# Designing a minibinder against phosphopantetheine adenylyltransferase

The target is phosphopantetheine adenylyltransferase from Rikenellaceae.

Target sequence: MERRALFPGSFDPFTLGHKVVVDQALELFDRIVIAVGVNSEKRGLMTAENRVRLIRDLYKDNHRIEVRTYTELTGAFCRELGIRFILRGLRNNVDFEYERNIAQVNQTLFPEVETILLFTPAKYVAISSSVIRELVTFGGDPTPLMPQNINIKDYL

Starting minibinder: MNIILKAREIIKEQTKLGVLFILFTDEDFDLKASFSFDVTMTDGVTYRVFADGDDATIVRKEDLDQ

In silico complex, binder last:
């Protein structure tokens, strides 16, 4: 049976840290669905369309990657797609405690879905979407924190 | 992924519990070499699995600190 995982997030923007986690997870899974969550409460840095376009451009030559948007609970979206694994990356122990709590809720509501946790390599742990958004807001250059060959200005 | 799922199933059968999450503790793991991962069950008990090829050793994580 082909093994798929869902990699959910806001991805505003998708970062080099996210890329490293996805690329590692391709050792575990045959395909990964990168699921961009859409939240109507906050505008964010990028439109959902441009967040998706960025990720699709990044993985244009890798047919094991699919990019989707969703508005449901993550476990419900997994159930809709028949995906049994949620993939999450961890930068630190704070992330671990947060993801542990979310996994407990998901186990209760969607017991067929299991959470797979990967530590982000130490080289990339300082990278976050919020740091990148702050750099862009104050006129800094986020390029070193973005995946290679992505110019964030093309998606703003 | 076969050895990961096999070890997970052994733990599920022995405990009769669900899996809360699986954590890969090595940041640069290689499935074709030796690696380890943690399986945490719904009762909060964590098992460490040491995988080497098709072989796995499963221990309770708390027992490793003694």
């Amino acid at each position: 049976m082909e093994r798929r995982a869902l990699f959910p997030g806001s991805f505003d923007p998708f970062t080099l840290g996210h890329k490293v986690v996805v690329d590692q997870a391709l050792e575990l899974f045959d395909r990964i669905v990168i699921a961009v969550g859409v939240n109507s409460e906050k505008r964010g840095l990028m439109t959902a369309e441009n967040r998706v376009r960025l990720i699709r451009d990044l993985y244009k030559d890798n047919h094991r990657i699919e990019v989707r948007t969703y508005t449901e609970l993550t476990g419900a979206f997994c159930r809709e797609l028949g995906i049994r694994f949620i993939l999450r990356g961890l930068r630190n122990n704070v992330d671990f405690e947060y993801e542990r709590n979310i996994a407990q809720v998901n186990q209760t509501l969607f017991p067929e879905v299991e959470t797979i946790l990967l530590f982000t390599p130490a080289k990339y742990v300082a990278i976050s979407s919020s740091v990148i958004r702050e750099l862009v807001t104050f006129g800094g250059d986020p390029t070193p924190l973005m995946p290679q060959n992505i110019n964030i200005k093309d998606y703003l | 992924m076969n050895i990961i799922l096999k070890a997970r199933e052994i733990i599920k059968e022995q405990t009769k519990l669900g899996v809360l999450f699986i954590l890969f503790t090595d940041e640069d793991f290689d499935l074709k070499a030796s690696f380890s991962f943690d399986v945490t069950m719904t009762d909060g008990v964590t098992y460490r699995v040491f995988a080497d090829g098709d072989d796995a050793t499963i221990v309770r994580k708390e027992d490793l600190d003694q």

All the structures and effects below are computed predictions, judged at the binding interface, and none is a measurement.

## The binder's first strand and first helix

Step 1 changes L to E at position 5 and I to L at position 22. The binder's L5, in its first helix, touches target R3 and F85. I22, in its first strand, lies against target I116 and forms backbone hydrogen bonds with T115 and L117. This variant is predicted to be a much weaker binder than its parent, the starting design. It has no reliable docked position, and either mutation could be responsible.

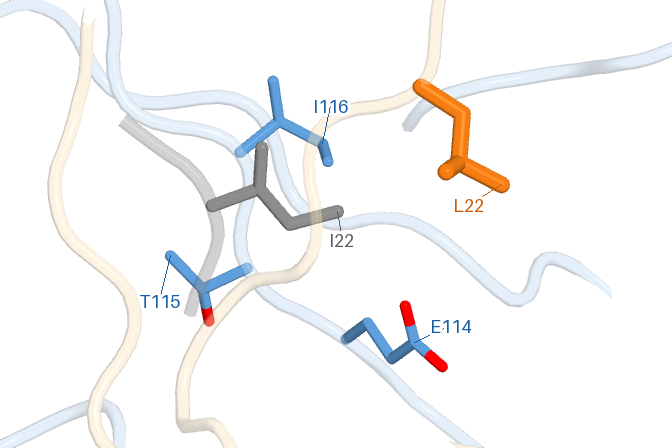
I to L at position 22, overlaid on the parent's pose near target E114, T115 and I116, with the old side chain gray, the new one orange and target residues blue. The close-ups each come from a single predicted structure, whose polar contacts are dashed; the text follows the consensus of the predictions, so the two can differ.

Step 2 changes L to F at position 5 and F to T at position 21. The strand residue F21 sits among target F96, R100, T115 and L117. This binder should hold the target far less avidly than the parent. Its placement is uncertain. Threonine probably fills little of the ring's space, though the helix mutation may also contribute.

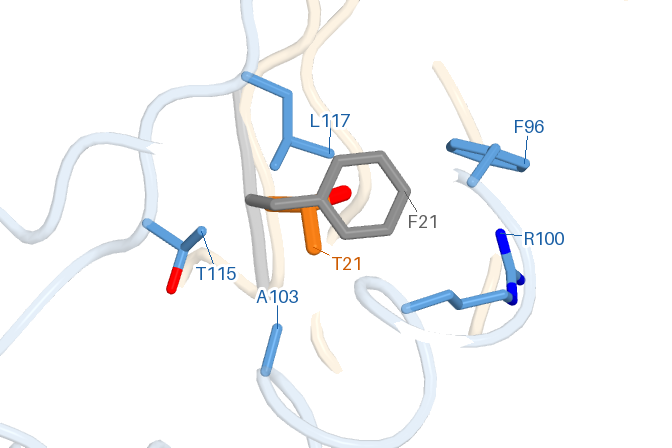
F to T at position 21, overlaid on the parent's pose near target F96, R100, T115 and L117.

Step 3 changes only F to Q at position 21, within that same cluster. In the prediction, the mutant looks like a long stride backward. No dependable complex emerges. This isolates F21 and suggests that a flexible, polar amide cannot replace a flat ring against the greasy target residues F96 and L117.

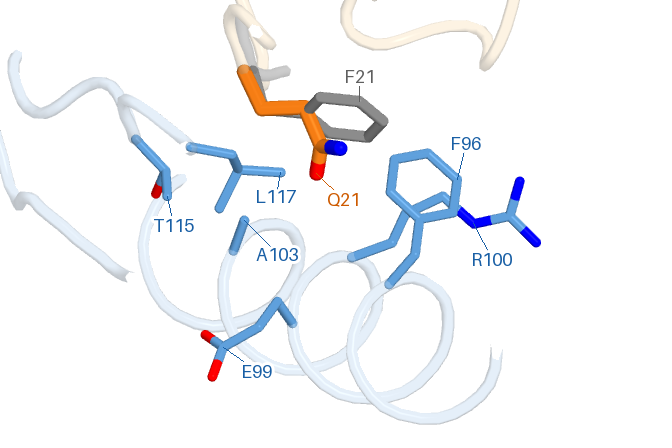
F to Q at position 21, with target F96, R100, T115 and L117.

Step 4 changes F to R at position 21 and L to A at position 23, where leucine touches target L117 and F119. The variant is predicted to bind much more weakly, and it finds no convincing pose. Arginine would bring positive charge near target R100 while alanine removes nonpolar surface, so both are plausible causes.

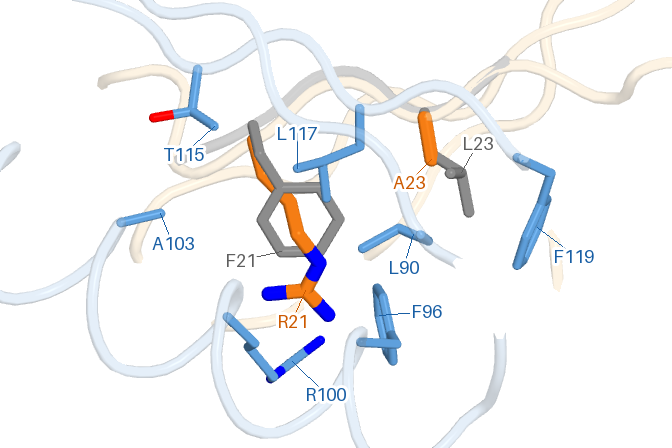
F to R at position 21 and L to A at position 23, overlaid on the parent's pose near target F96, R100, L117 and F119.

Step 5 changes V to A at position 19, a loop residue touching target E114, and F to L at position 21, beside target F96 and L117. This binder should be far less avid than the parent. Docking is again uncertain. Hydrophobicity alone may not suffice at position 21, but the second mutation clouds that inference.

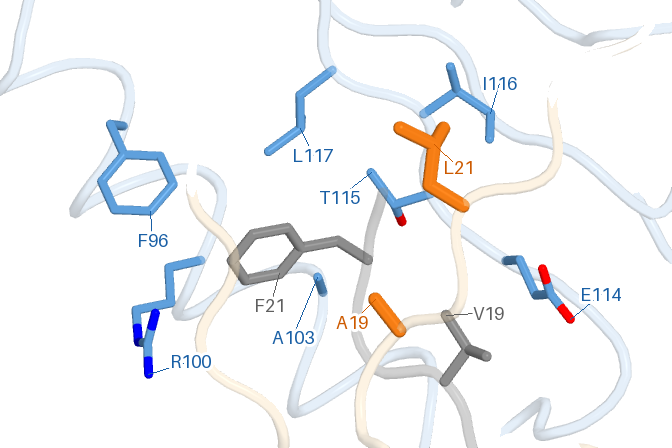
V to A at position 19 and F to L at position 21, overlaid on the parent's pose near target F96, R100, E114 and L117.

## The helix and strand around target L28

Step 6 changes I to W at position 4, in the first helix, where isoleucine only grazes target L28. The modelled mutant looks like a large improvement and becomes the parent.

W4 spreads across target L28, F29, F85 and I116 and hydrogen-bonds to the backbone of L28. The large indole ring apparently covers a hydrophobic patch beyond isoleucine's reach, and its NH can donate a hydrogen bond. Along the helix, binder R8 now touches target F85 and binder K12 forms a salt bridge with target E114, while binder M1 leaves target L28 and F29.

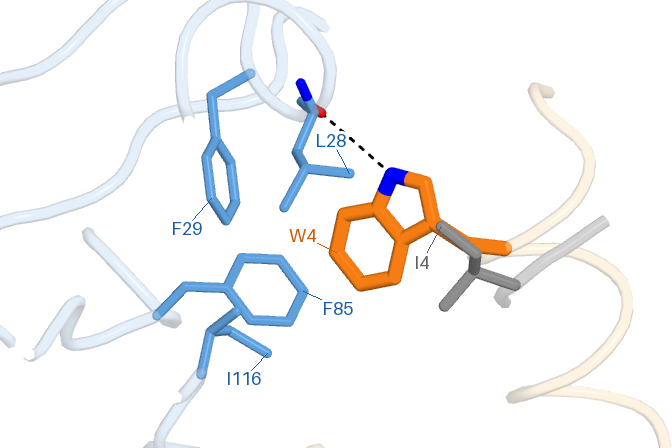
I to W at position 4, with target L28, F29, F85 and I116.

Step 7 changes K to V at position 12 and F to G at position 24. K12 pairs with target E114 but also lies near the like-charged R84. The strand residue F24 rests against target L28, I116 and L118, with its backbone bonded to L117. The variant is predicted to be a much weaker binder, and it cannot be placed reliably. Glycine removes the ring and may loosen the strand, while valine cannot form the salt bridge. Their shares of the loss are unknown.

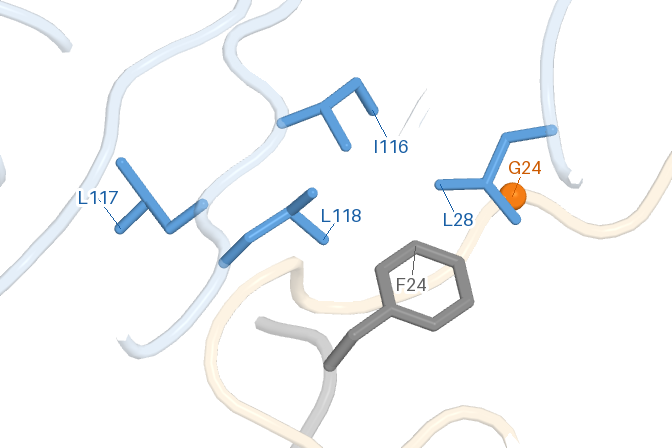
F to G at position 24, overlaid on the parent's pose near target L28, I116, L117 and L118.

Step 8 changes W back to I at position 4 and F to L at position 24. Both of the parent's rings touch target L28 and I116. This binder should be far less avid than the parent. I4 reaches only target L28 and makes no hydrogen bond to it. L24 keeps target I116, L118 and the backbone pairing but loses L28. Given step 6, removing tryptophan probably explains much of the drop.

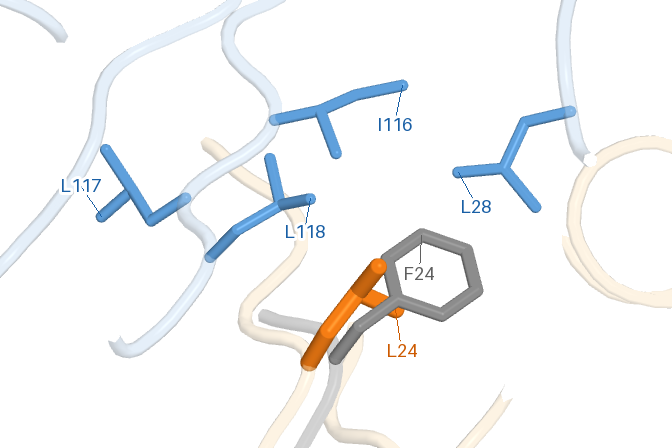
F to L at position 24, with target L28, I116, L117 and L118.

## The loop after the strand

Step 9 changes F to Y at position 29. This binder loop residue touches target Q24, L28 and L118, and its backbone hydrogen-bonds to Q24. As modelled, the mutant looks like a step backward. Y29 still meets target Q24 and L118 but loses L28 and the hydrogen bond. The added hydroxyl may shift the ring away from a nonpolar seat.

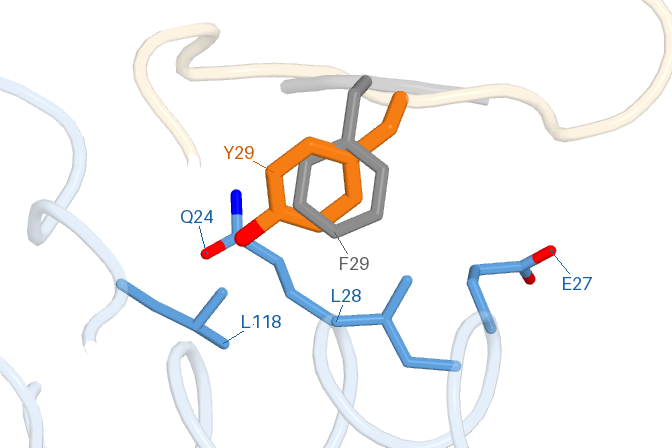
F to Y at position 29, with target Q24, E27, L28 and L118.

Step 10 changes K to S at position 12, the partner of target E114, and E to D at position 27. The binder's E27 lies against target P121 and hydrogen-bonds to the backbone of A122. The variant is predicted to bind more weakly. S12 makes no lasting contact, D27 keeps only P121, and binder R8 leaves target F85. Both new side chains seem too short for the old polar interactions, and either loss could matter.

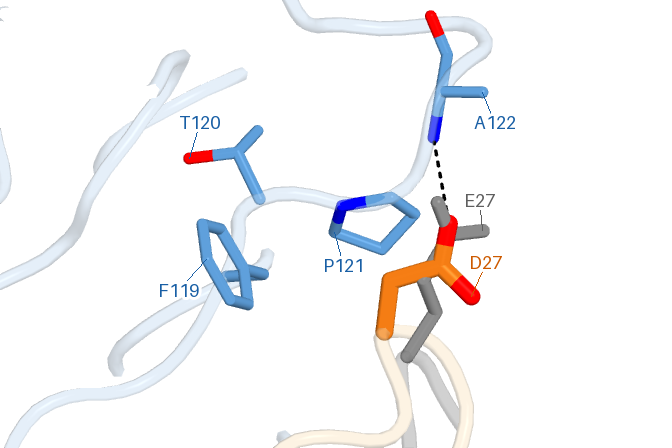
E to D at position 27, with target F119, T120, P121 and A122.

Step 11 changes D to N at position 28 and L to M at position 31. In the binder's loop, D28 only brushes target Q24, while L31 touches target E27 and L28. This binder should be about as avid as the parent, which is retained. N28 skims target Q24 and P121, and M31 keeps target E27 but not L28. These contacts appear to be peripheral.

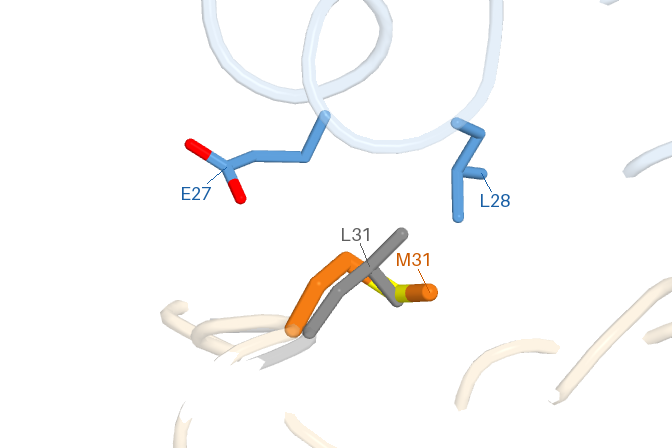
L to M at position 31, with target E27 and L28.

Step 12 changes W to T at position 4, on the patch around target F29 and F85, and E to S at position 27, beside target P121 and A122. The prediction makes this mutant look like a setback. T4 scarcely reaches target L28, and S27 retains P121 without the hydrogen bond to A122. Binder N2 gains a hydrogen bond to the backbone of target L28, and binder L23 reaches target F96, but these apparently do not compensate. The result fits a preference for tryptophan without isolating it.

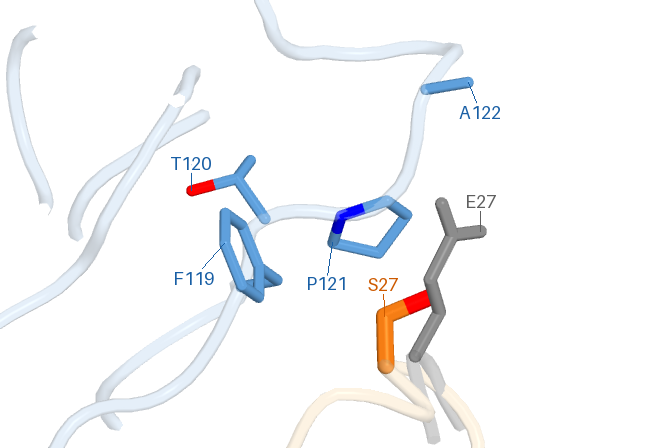
E to S at position 27, with target F119, T120, P121 and A122.

Step 13 changes F to L at position 24, against target L28, I116 and L118, and E to S at position 27, where glutamate bonds to target A122. The variant is predicted to be a weaker binder. This time L24 keeps target L28 and L118 but loses I116. S27 touches target F119 and P121 without the hydrogen bond. Leucine seems unable to span the whole patch, though either mutation could cause the decline.

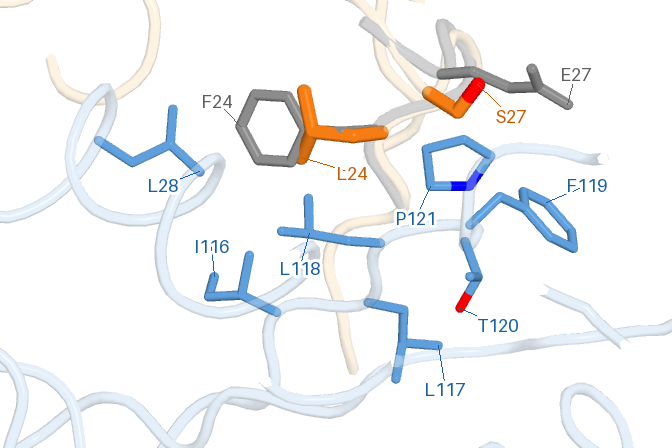
F to L at position 24 and E to S at position 27, with target L28, I116, L118, F119 and P121.

## The strand and its flanking contacts

Step 14 changes I to Y at position 22, where the binder pairs with the backbone of target T115 and L117 and touches I116. This binder should be far less avid than the parent. Yet Y22 keeps those interactions and adds contact and a hydrogen bond with target E114. Elsewhere, binder F29 loses its hydrogen bond to target Q24 and binder N2 gains one to target L28. The contacts do not explain so large a loss. Perhaps the compact, β-branched isoleucine supports the strand better.

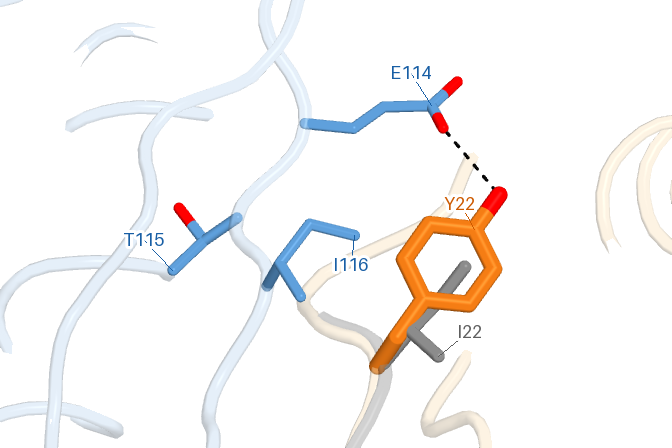
I to Y at position 22, with target E114, T115 and I116.

Step 15 changes L to N at position 5 and L to R at position 31. In this parent, L5 touches target R3, and L31 touches target E27 and L28. The computed mutant looks like an improvement and becomes the parent, carrying W4 forward with N5 and R31.

N5 stays against target R3, while R31 has no persistent target contact. The additions appear at the binder's N-terminus: M1 makes a backbone hydrogen bond with target E27, N2 hydrogen-bonds to target R3, and W4 now touches R3 too. In the loop, binder D30 no longer sits in repulsive contact with target E27, and binder F29 loses its hydrogen bond to target Q24. The benefit may come from this resettling, but neither mutation can take the credit alone.

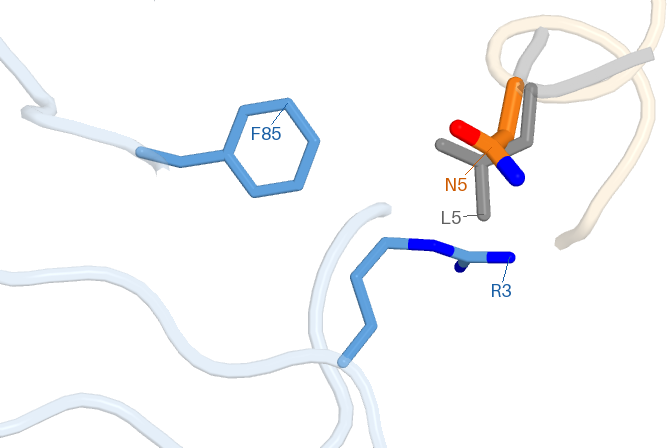
L to N at position 5, with target R3 and F85.

Step 16 changes F to Y at position 21, among target F96, R100, T115 and L117. The variant is predicted to be an equally effective binder, and the parent keeps F21. Y21 preserves the same contacts. Set beside the glutamine of step 3, this suggests that the site needs an aromatic ring and can accommodate a hydroxyl on it.

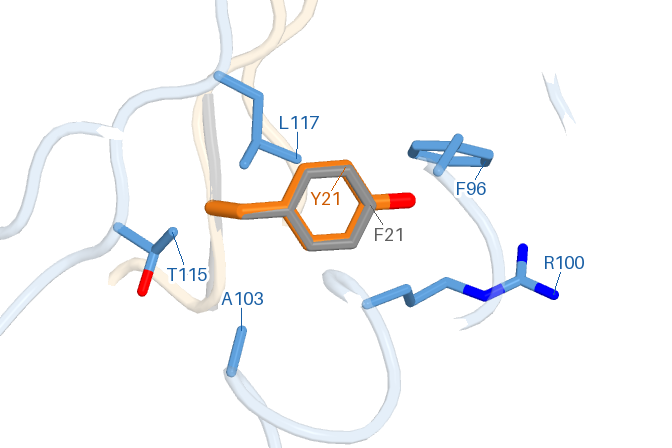
F to Y at position 21, with target F96, R100, T115 and L117.

Step 17 changes F to V at position 24, whose ring covers target L28, I116 and L118. This binder should be less avid than the parent. V24 keeps the backbone pairing with target L117, but its side chain reaches only L118. Binder L20 also loses target A103. This single mutation supports the inference from the glycine and leucine variants that position 24 needs a broad hydrophobic side chain.

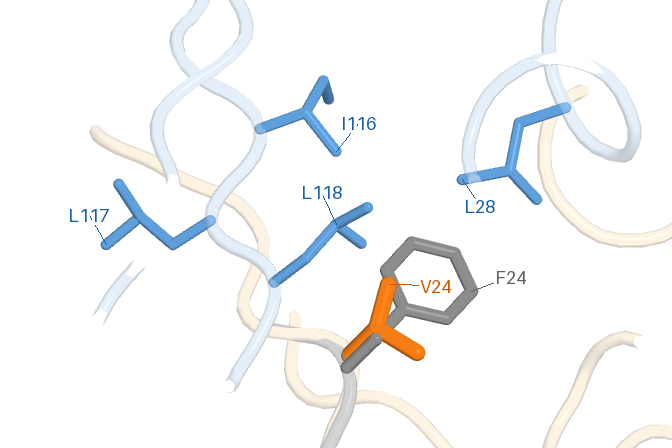
F to V at position 24, with target L28, I116, L117 and L118.

Step 18 changes D to Q at position 28, a loop residue in glancing contact with target Q24. In the prediction, the mutant looks like a wash, so the parent stays. Q28 has no regular partner on the target. Together with step 11, this suggests that the negative charge here contributes little.

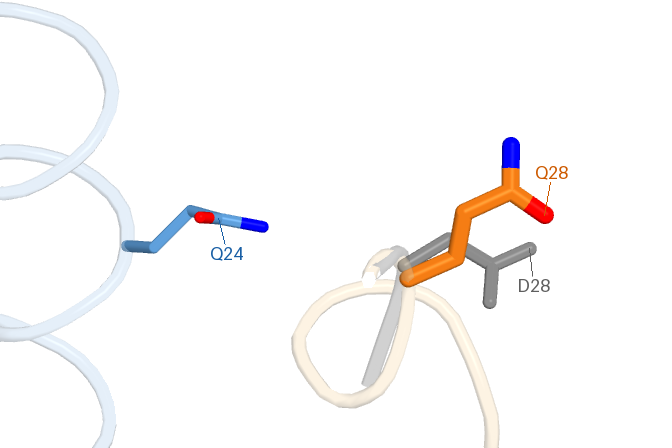
D to Q at position 28, with target Q24.

Step 19 changes F to L at position 29, where the binder's ring touches target Q24, L28 and L118. The variant is predicted to be a weaker binder and is not kept. L29 touches target E27 and L28 and bonds to Q24 through its backbone, but loses L118. Binder D30 also loses its hydrogen bond and contact with target Q24. Since tyrosine gives up target L28 and leucine gives up L118, phenylalanine may work by bridging the two.

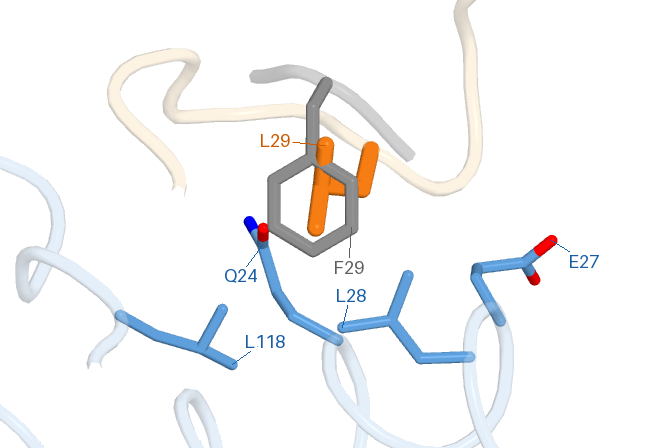
F to L at position 29, with target Q24, E27, L28 and L118.

## What the target wants from a binder

The best design is the one from step 15, with I to W at position 4, L to N at position 5 and L to R at position 31. Its interface is modelled with confidence, and it is predicted to bind far better than the starting design.

Final minibinder: MNIWNKAREIIKEQTKLGVLFILFTDEDFDRKASFSFDVTMTDGVTYRVFADGDDATIVRKEDLDQ

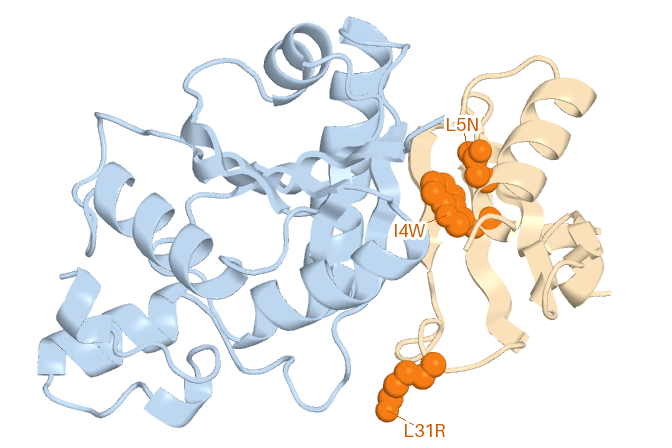
The final complex, with the target pale blue, the binder pale orange and the side chains that differ from the start as orange spheres.

The predictions favor a binder strand that pairs with the backbone of target T115 and L117, surrounded by aromatic side chains. Binder position 21 wants F or Y against target F96, R100 and L117. Position 4 wants W across target L28, F29, F85 and I116. Positions 24 and 29 each do best with F, reaching both target L28 and L118. Between the strand's rings, position 22 prefers the compact I to Y.

At the edges, the favored design keeps binder R8 and K12 paired with target E114, and binder E27 bonded to the backbone of target A122, although no single mutation tests these interactions. Binder positions 28 and 31 appear tolerant, and N5 with R31 is favored as a pair.

The predictions argue against shrinking the aromatic anchors, putting a nonaromatic polar side chain at position 21, or placing tyrosine at position 22 or 29, even where a substitution offers an extra hydrogen bond.